How do you get a grip on a patch of protein that is crowded with negative charge and offers only small hydrophobic side chains in between? That was the problem posed by this site on an HPr family phosphocarrier protein from Halobellus. Carboxylates are costly to strip of water, and alanines give a partner little to hold. The binder was a nanobody of 116 residues.

Here is the target: MQPEQVASLPSNGGTTDPGGRRFTIASAELASEMATAEGSVVVHHETGLHARPASKFVQTASQFESEIQIRKDGEEANAKSSIAVISLGVGPGEEIQITAEGDDSEAAIERLVELVESDFELDS

And here is the starting design: QVQLVESGGGLVQPGGRLRLSCAASGFTEGITKMQWYRQSPGTERELVAAIDLISGAIDYGDSVKGRFTISRDNAKTTVYLEMNSLKPEDTATYYCSALRGRITYWGRGTQVTVSS

Here is the predicted structure of the unmutated complex.
Amino acid sequence: MQPEQVASLPSNGGTTDPGGRRFTIASAELASEMATAEGSVVVHHETGLHARPASKFVQTASQFESEIQIRKDGEEANAKSSIAVISLGVGPGEEIQITAEGDDSEAAIERLVELVESDFELDS
Amino acid sequence: QVQLVESGGGLVQPGGRLRLSCAASGFTEGITKMQWYRQSPGTERELVAAIDLISGAIDYGDSVKGRFTISRDNAKTTVYLEMNSLKPEDTATYYCSALRGRITYWGRGTQVTVSS
Repeated sequence: MQPEQVASLPSNGGTTDPGGRRFTIASAELASEMATAEGSVVVHHETGLHARPASKFVQTASQFESEIQIRKDGEEANAKSSIAVISLGVGPGEEIQITAEGDDSEAAIERLVELVESDFELDS
Repeated sequence: QVQLVESGGGLVQPGGRLRLSCAASGFTEGITKMQWYRQSPGTERELVAAIDLISGAIDYGDSVKGRFTISRDNAKTTVYLEMNSLKPEDTATYYCSALRGRITYWGRGTQVTVSS
């Protein structure tokens, strides 16, 4: 991402002040480029987001065209990858955030949150 | 879909002021809350200000209380962040978010840099 250093505001002072801004591309920039809708939900299933719950989650996420990410405690995973989702290590009682970017992003978030809230009892 | 566009960021000297705007468009019926967050590289996003559009309740992060003011334009789905007495510590990307139903929507952010 380009830094927004283009300011028309006068740089006051007449003496030099380089205004040294040393931002690097960070997770905030990546999130800005990829996220347009987000939902949060707690996983109550006794296995957390593993085994059959993880499979159902990934299968459901894969039905949507949107790019979908799942996040726990600052760690992100592609919601359409079983290995990535399981590797997050989501246990019972833990909260996750689901972000989606795309034309069907609202539907994706609603469906995935509903799936998790139902303790993965909804079939695709 | 709801789209959020932030504007008003820029470079400003310490002690200065800026006014950020966040315009919501698309299917905005049912938005109940709008918020400003900020994030610096290597840190987590932190709440700056929030306004409940139904009750009018306003909340501020501790680090900006007394210096920043959130407001809204009732004729449009737009919220503002008036930032006064800016400090180098306020340097961050500022993001607007909106809650509609169970979904939070995020803007792409606008950069604010406070540097002498």

Every structure and every change in binding that follows was computed, and none was measured in the lab. Numbering runs sequentially along each chain rather than by an antibody scheme.

In the starting model, the binder's CDR3 loop lay against a strand and a helix of the target. Its Arg100 and Arg102 formed salt bridges with target Glu106 and Glu117, Ile103 and Tyr105 supplied the packing, and the backbone of Thr104 paired with that of target Glu38. Framework residues Gln1 and Trp106 added hydrogen bonds. Each round made one substitution in the best binder so far, which I'll call the parent.

## Round 1: Tyr105Arg

The Tyr105Arg variant looked, in prediction, like a far worse binder than the parent. The tyrosine had rested against target Ala37 and Glu106 and hydrogen-bonded to the latter. With arginine, the binder could not be placed reliably. A positive charge sounds attractive beside a glutamate, but it apparently could not replace the ring.

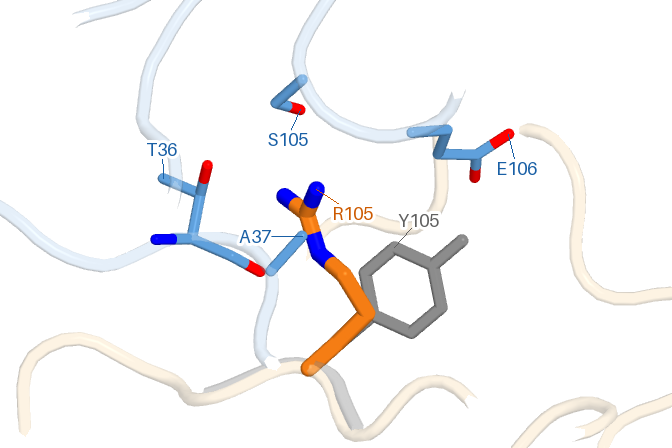
Tyr105Arg laid onto the parent's pose, with the old side chain gray, the new one orange, and target residues including Ala37 and Glu106 blue. Here and below, any dashes link polar atoms that lie close in one sampled model; the text counts only contacts that most of the models share.

## Round 2: Arg102His

What was modeled here was Arg102His, and it appeared to impair binding severely. Arginine had reached target Glu117, whereas the variant had no dependable binding geometry. Histidine is shorter and mostly uncharged at neutral pH, so it probably could not sustain that salt bridge.

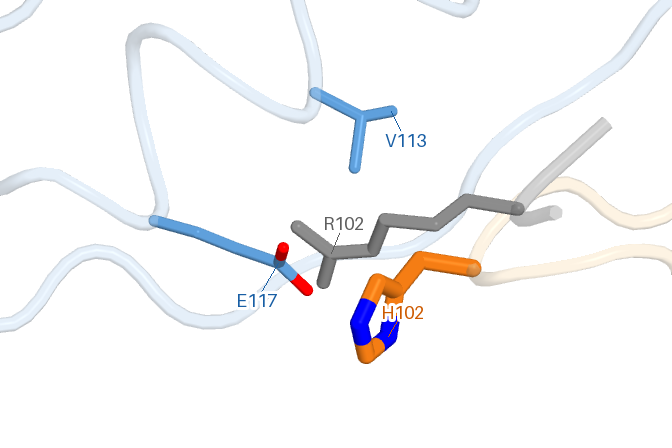
Arg102His beside target Val113 and Glu117.

## Round 3: Thr104Ser

For the Thr104Ser variant, the predicted strength of binding grew. Both residues made the same backbone hydrogen bond with target Glu38, but the binder shifted. Its Val2 now paired backbone to backbone with target Ala35, and its Tyr105 gained packing against that alanine. Removing a methyl group may have let the binder settle differently along the strand. This variant became the parent.

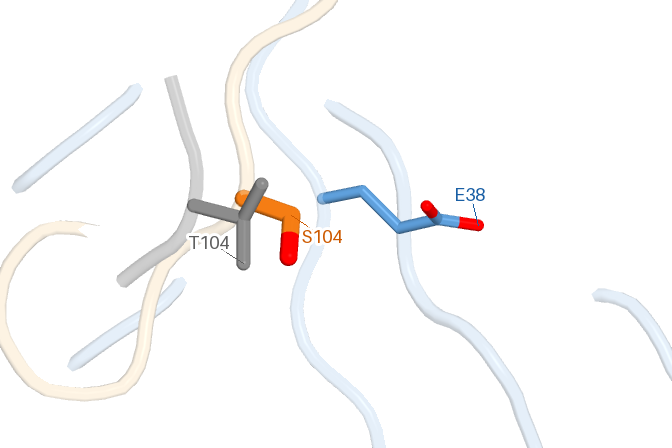
Thr104Ser beside target Glu38.

## Round 4: Tyr105Phe

With Tyr105Phe, the modeled association with the target seemed to improve greatly. The ring still lay against target Ala35, Ala37 and Glu106, although the hydrogen bond to Glu106 was gone. Elsewhere, binder Leu4 gained a backbone hydrogen bond with target Glu33.

Why might giving up a hydrogen bond help? A hydroxyl at an interface must shed water and meet its partner at a suitable angle, and this one may have cost more than it returned. Phe105 was carried forward with Ser104.

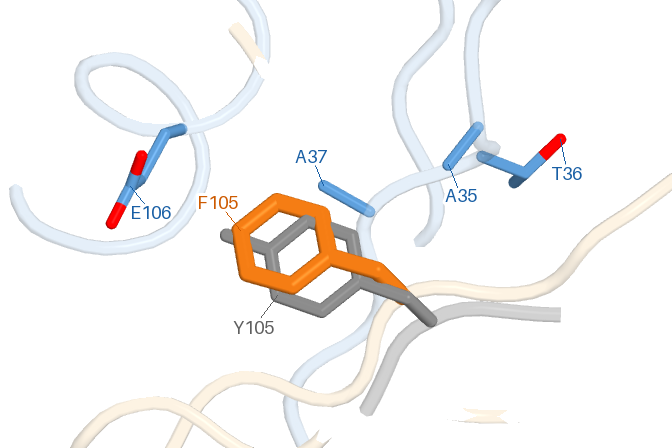
Tyr105Phe with target Ala35, Thr36, Ala37 and Glu106.

## Round 5: Arg100Asn

Arg100Asn was predicted to be a strongly affinity-reducing change. The salt bridge with target Glu106 dwindled to a glancing contact, the binder moved, and its Ile103 lost its packing against the same glutamate. I infer that the long, charged arginine helped position the loop in a way a short, neutral amide could not. The parent stayed.

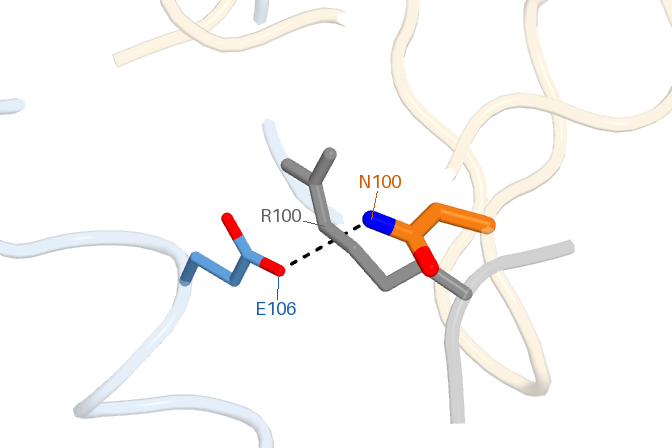
Arg100Asn beside target Glu106.

## Round 6: Ile103Gln

The Ile103Gln variant looked like a much weaker binder than the parent in the model. Isoleucine had nestled between strand and helix, touching target Ala37, Glu106, Ile109 and Glu110. With glutamine, no convincing complex emerged. Even glutamates have nonpolar stems, so this spot was probably too greasy for a polar amide.

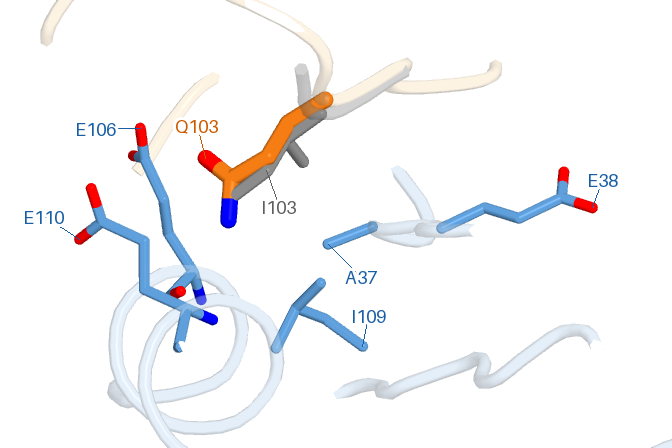
Ile103Gln laid onto the parent's pose, near target Ala37, Glu106, Ile109 and Glu110.

## Round 7: Ser104Phe

The next substitution modeled was Ser104Phe, and it appeared to leave binding essentially unaffected. The hydrogen bond with target Glu38 survived, as a bond between main chains can when the side chain changes. The large ring was accommodated but added no evident contact, and the parent kept its serine.

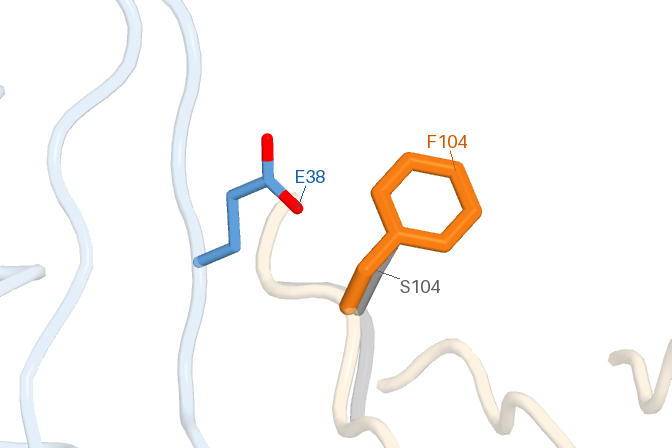
Ser104Phe beside target Glu38.

## Round 8: Arg102Leu

For the Arg102Leu variant, the computed strength of binding shrank. The salt bridge to target Glu117 disappeared, the binder shifted, and leucine merely grazed target Glu38. A hydrocarbon side chain seemingly found nothing to make up for the lost charge pair.

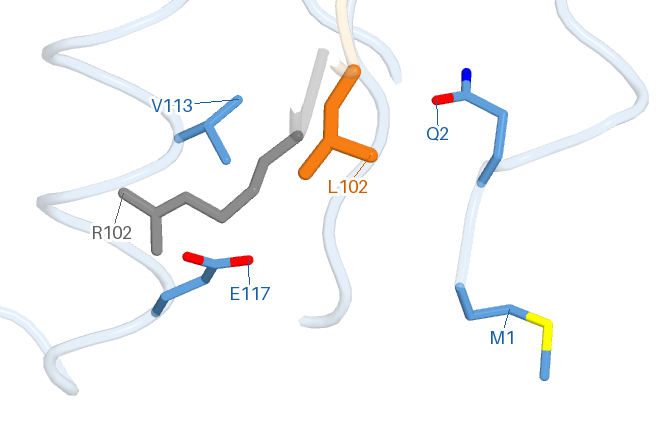
Arg102Leu with target Met1, Gln2, Val113 and Glu117.

## Round 9: Ser104Gly

With Ser104Gly, the predicted association seemed to deteriorate. Glycine kept the backbone bond to target Glu38, so that contact did not explain the loss, though the binder did change position. One possibility is that glycine's flexibility made this stretch of loop harder to hold in shape.

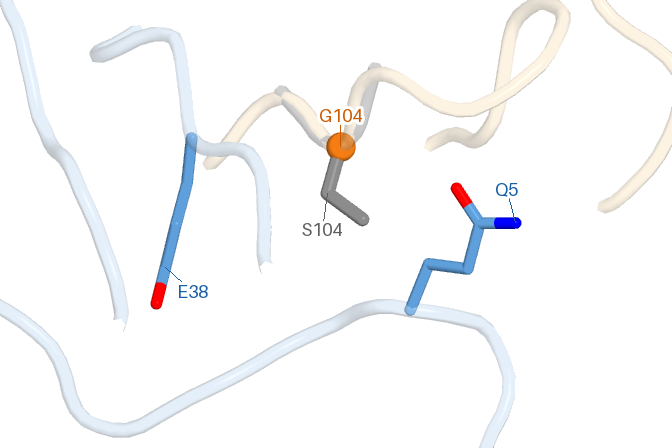
Ser104Gly near target Gln5 and Glu38, with the parent laid onto the new pose.

## Round 10: Ile103Phe

In the computed complex, Ile103Phe reduced affinity sharply. The isoleucine's fit against target Ala37, Ile109 and the two neighboring glutamates gave way to an uncertain placement of the whole binder. Hydrophobicity alone was evidently not enough, and a broad, rigid ring may have been too large for the space.

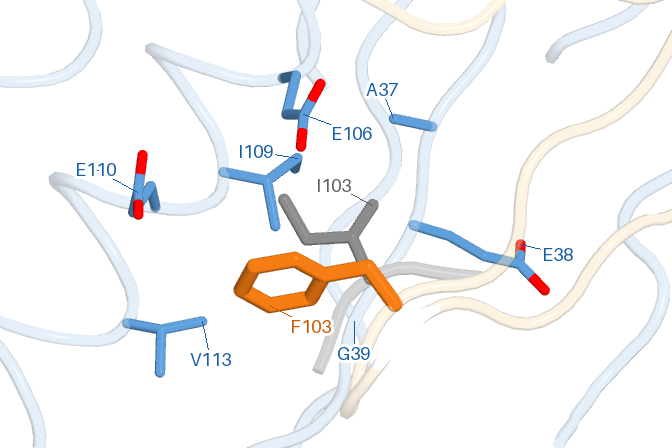
Ile103Phe among target residues including Ala37, Ile109, Glu110 and Val113.

## Round 11: Ile103Leu

The modeled Ile103Leu variant looked like a far poorer binder than the parent. Where isoleucine had packed between the target's strand and helix, leucine yielded no trustworthy arrangement. Notice that the two have exactly the same atoms, with the branch one carbon farther out in leucine. That suggests shape mattered here, perhaps along with isoleucine's preference for an extended backbone.

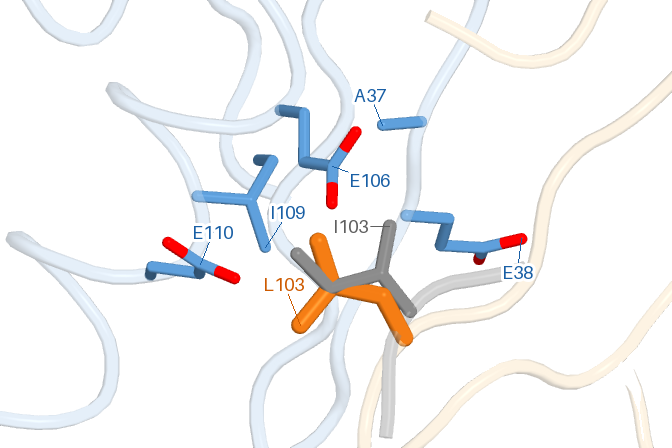
Ile103Leu near target Ala37, Glu106, Ile109 and Glu110.

## Round 12: Ile103Arg

When Ile103Arg was modeled, it appeared to damage binding badly. Target Glu106 and Glu110 bordered the isoleucine, so you might have expected a salt bridge, but no well-defined complex formed. The position seemed to need compact packing against target Ala37 and Ile109 more than it needed a complementary charge.

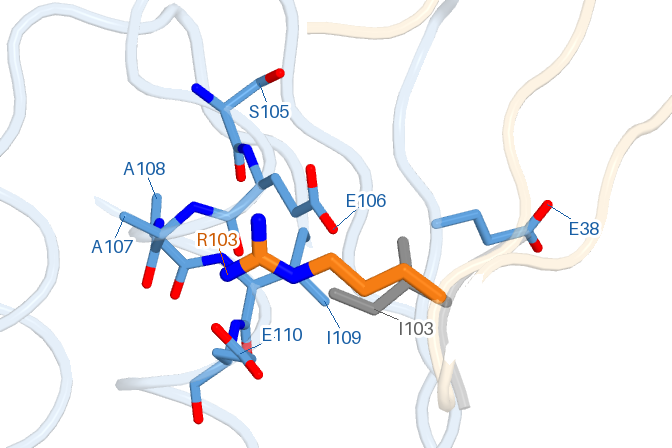
Ile103Arg laid onto the parent's pose, near target Glu38, Glu106, Ile109 and Glu110.

## Round 13: Arg102Val

For the Arg102Val variant, the expected strength of binding fell. In place of the salt bridge with target Glu117, valine made only faint contact with target Glu38 and Gly39. It presumably lacked both the reach and the charge to do arginine's job.

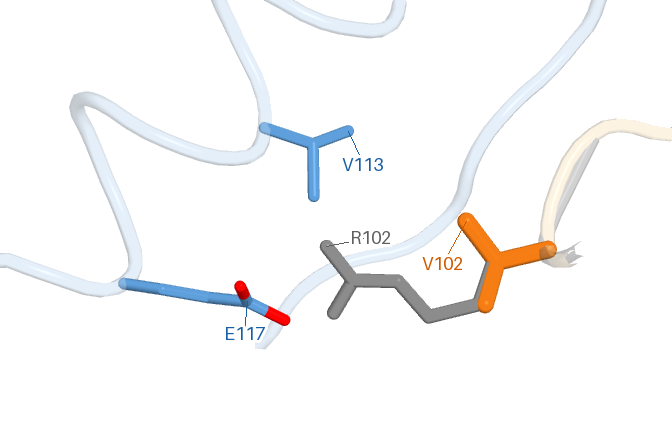
Arg102Val beside target Val113 and Glu117.

## Round 14: Glu29Leu

With Glu29Leu, the modeled association seemed to hold. This binder position lay in CDR1, and neither residue made lasting contact with the target. Removing a negative charge might help against an acidic partner in principle, but away from the interface it brought no clear gain, and it was not kept.

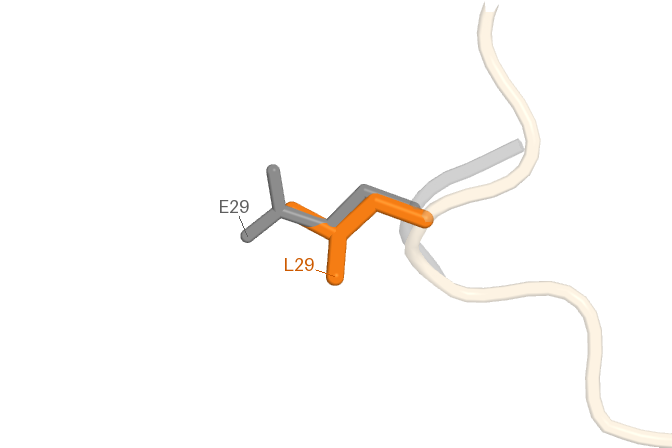
Glu29Leu, with no target residue close enough to be drawn.

## Round 15: Phe105Trp

Phe105Trp was computed to be an affinity-reducing change. Tryptophan covered the same target residues as phenylalanine, namely Ala35, Ala37 and Glu106, so the contacts offered no explanation. Its larger ring system may simply have fitted that surface less comfortably.

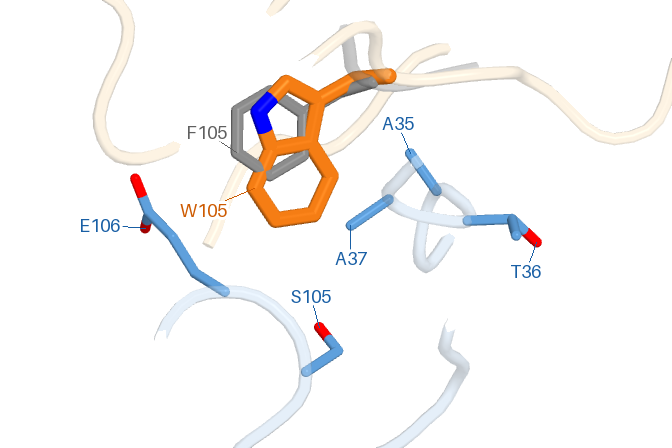
Phe105Trp near target Ala35, Ala37 and Glu106.

## Round 16: Arg102Ile

The Arg102Ile variant looked like a worse binder than the parent in prediction. Isoleucine did find a hydrophobic partner in target Val113, but the salt bridge with target Glu117 was lost. Since leucine and valine had also fallen short, the charge pair appeared to be worth more than the nonpolar contact available here.

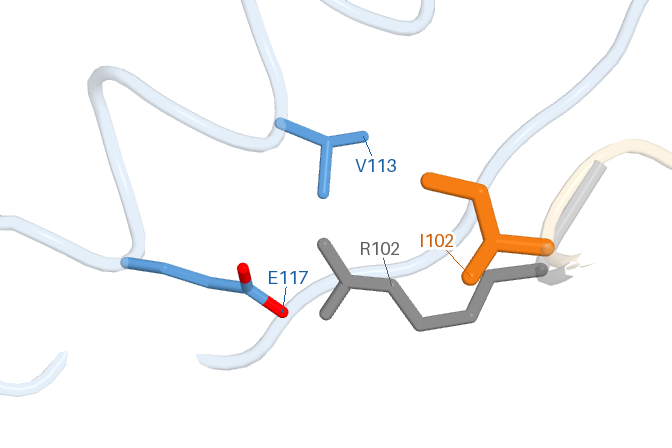
Arg102Ile beside target Val113 and Glu117.

## Round 17: Ile103Tyr

What was modeled in this round was Ile103Tyr, and it appeared to weaken binding drastically. The parent's packing around target Ala37 and Ile109 was replaced by no credible docking at all. Tyrosine probably shared phenylalanine's problem of bulk, and a hydroxyl that could bond to glutamates did not rescue it.

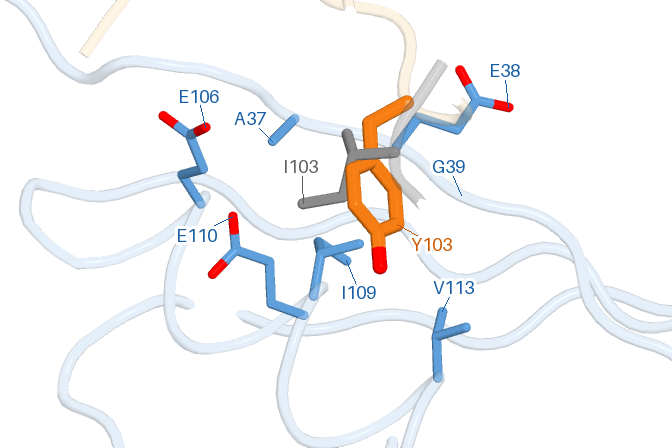
Ile103Tyr among target residues including Ala37, Glu106, Ile109 and Glu110.

## Round 18: Arg100Phe

For the Arg100Phe variant, the predicted strength of binding dropped steeply. Without the arginine's salt bridge to target Glu106, the binder's position became indeterminate. A small polar residue and a large aromatic one had now both fared poorly, which pointed to arginine's charge and reach as the useful features.

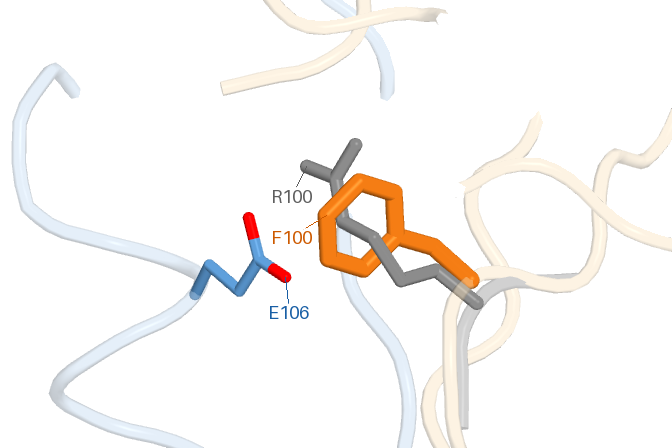
Arg100Phe laid onto the parent's pose, beside target Glu106.

## Round 19: Phe105Met

In the modeled complex, Phe105Met lowered affinity by a wide margin. Methionine still touched target Glu106 but no longer covered target Ala35 and Ala37. As the binder moved, its Val2 and Leu4 lost their backbone bonds to target Ala35 and Glu33, and its Gln3 came away from Glu33.

Binder Gln1 gained a hydrogen bond to the backbone of target Glu106, and binder Trp106 gained packing against target Thr36, but these did not compensate. The flat ring may have supported the orientation that let the binder's N-terminus engage.

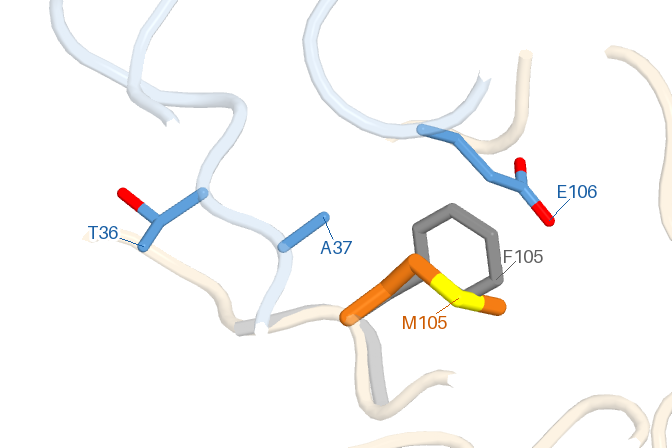
Phe105Met near target Thr36, Ala37 and Glu106, with the parent laid onto the new pose.

## What this target wants

The best design was the parent from round 4, which carried Thr104Ser and Tyr105Phe and was predicted to bind far better than the start.

Here is its sequence: QVQLVESGGGLVQPGGRLRLSCAASGFTEGITKMQWYRQSPGTERELVAAIDLISGAIDYGDSVKGRFTISRDNAKTTVYLEMNSLKPEDTATYYCSALRGRISFWGRGTQVTVSS

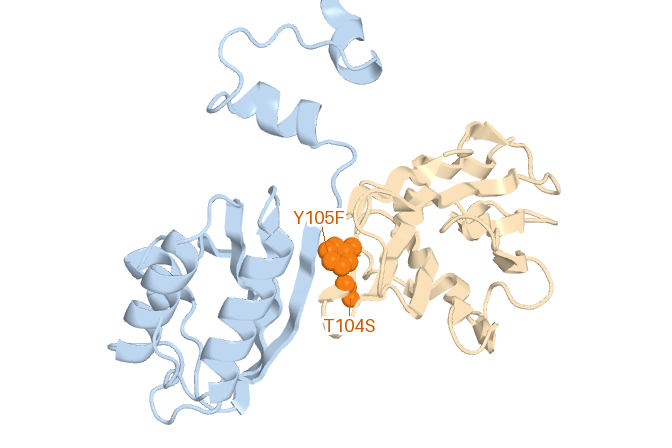
The whole final complex, with the target pale blue, the binder pale orange, and the side chains that differ from the start as orange spheres.

Its interface was modeled with confidence and extended well beyond CDR3. The binder's first five residues ran along target Glu33 to Ala35, its Trp106 bonded to target Thr36 and Glu38, and its Arg108 bonded to target Ser32. These framework positions were never varied, so their side-chain preferences remained untested.

Within CDR3, the predictions favored a closely fitted nonpolar center with charged partners for the target's glutamates. That meant arginine at binder positions 100 and 102, facing target Glu106 and Glu117. It meant isoleucine at 103, between strand and helix, and phenylalanine at 105, over target Ala35 and Ala37. Binder position 104 worked through its backbone and allowed more freedom: serine and phenylalanine did about equally well, while threonine and glycine did less well.

The predictions argued against trading either arginine for a neutral residue, against altering Ile103 even to leucine, and against making the ring at 105 larger or more polar or swapping it for a flexible chain. They also argued against putting arginine at the packing positions, 103 and 105, just because the target is acidic.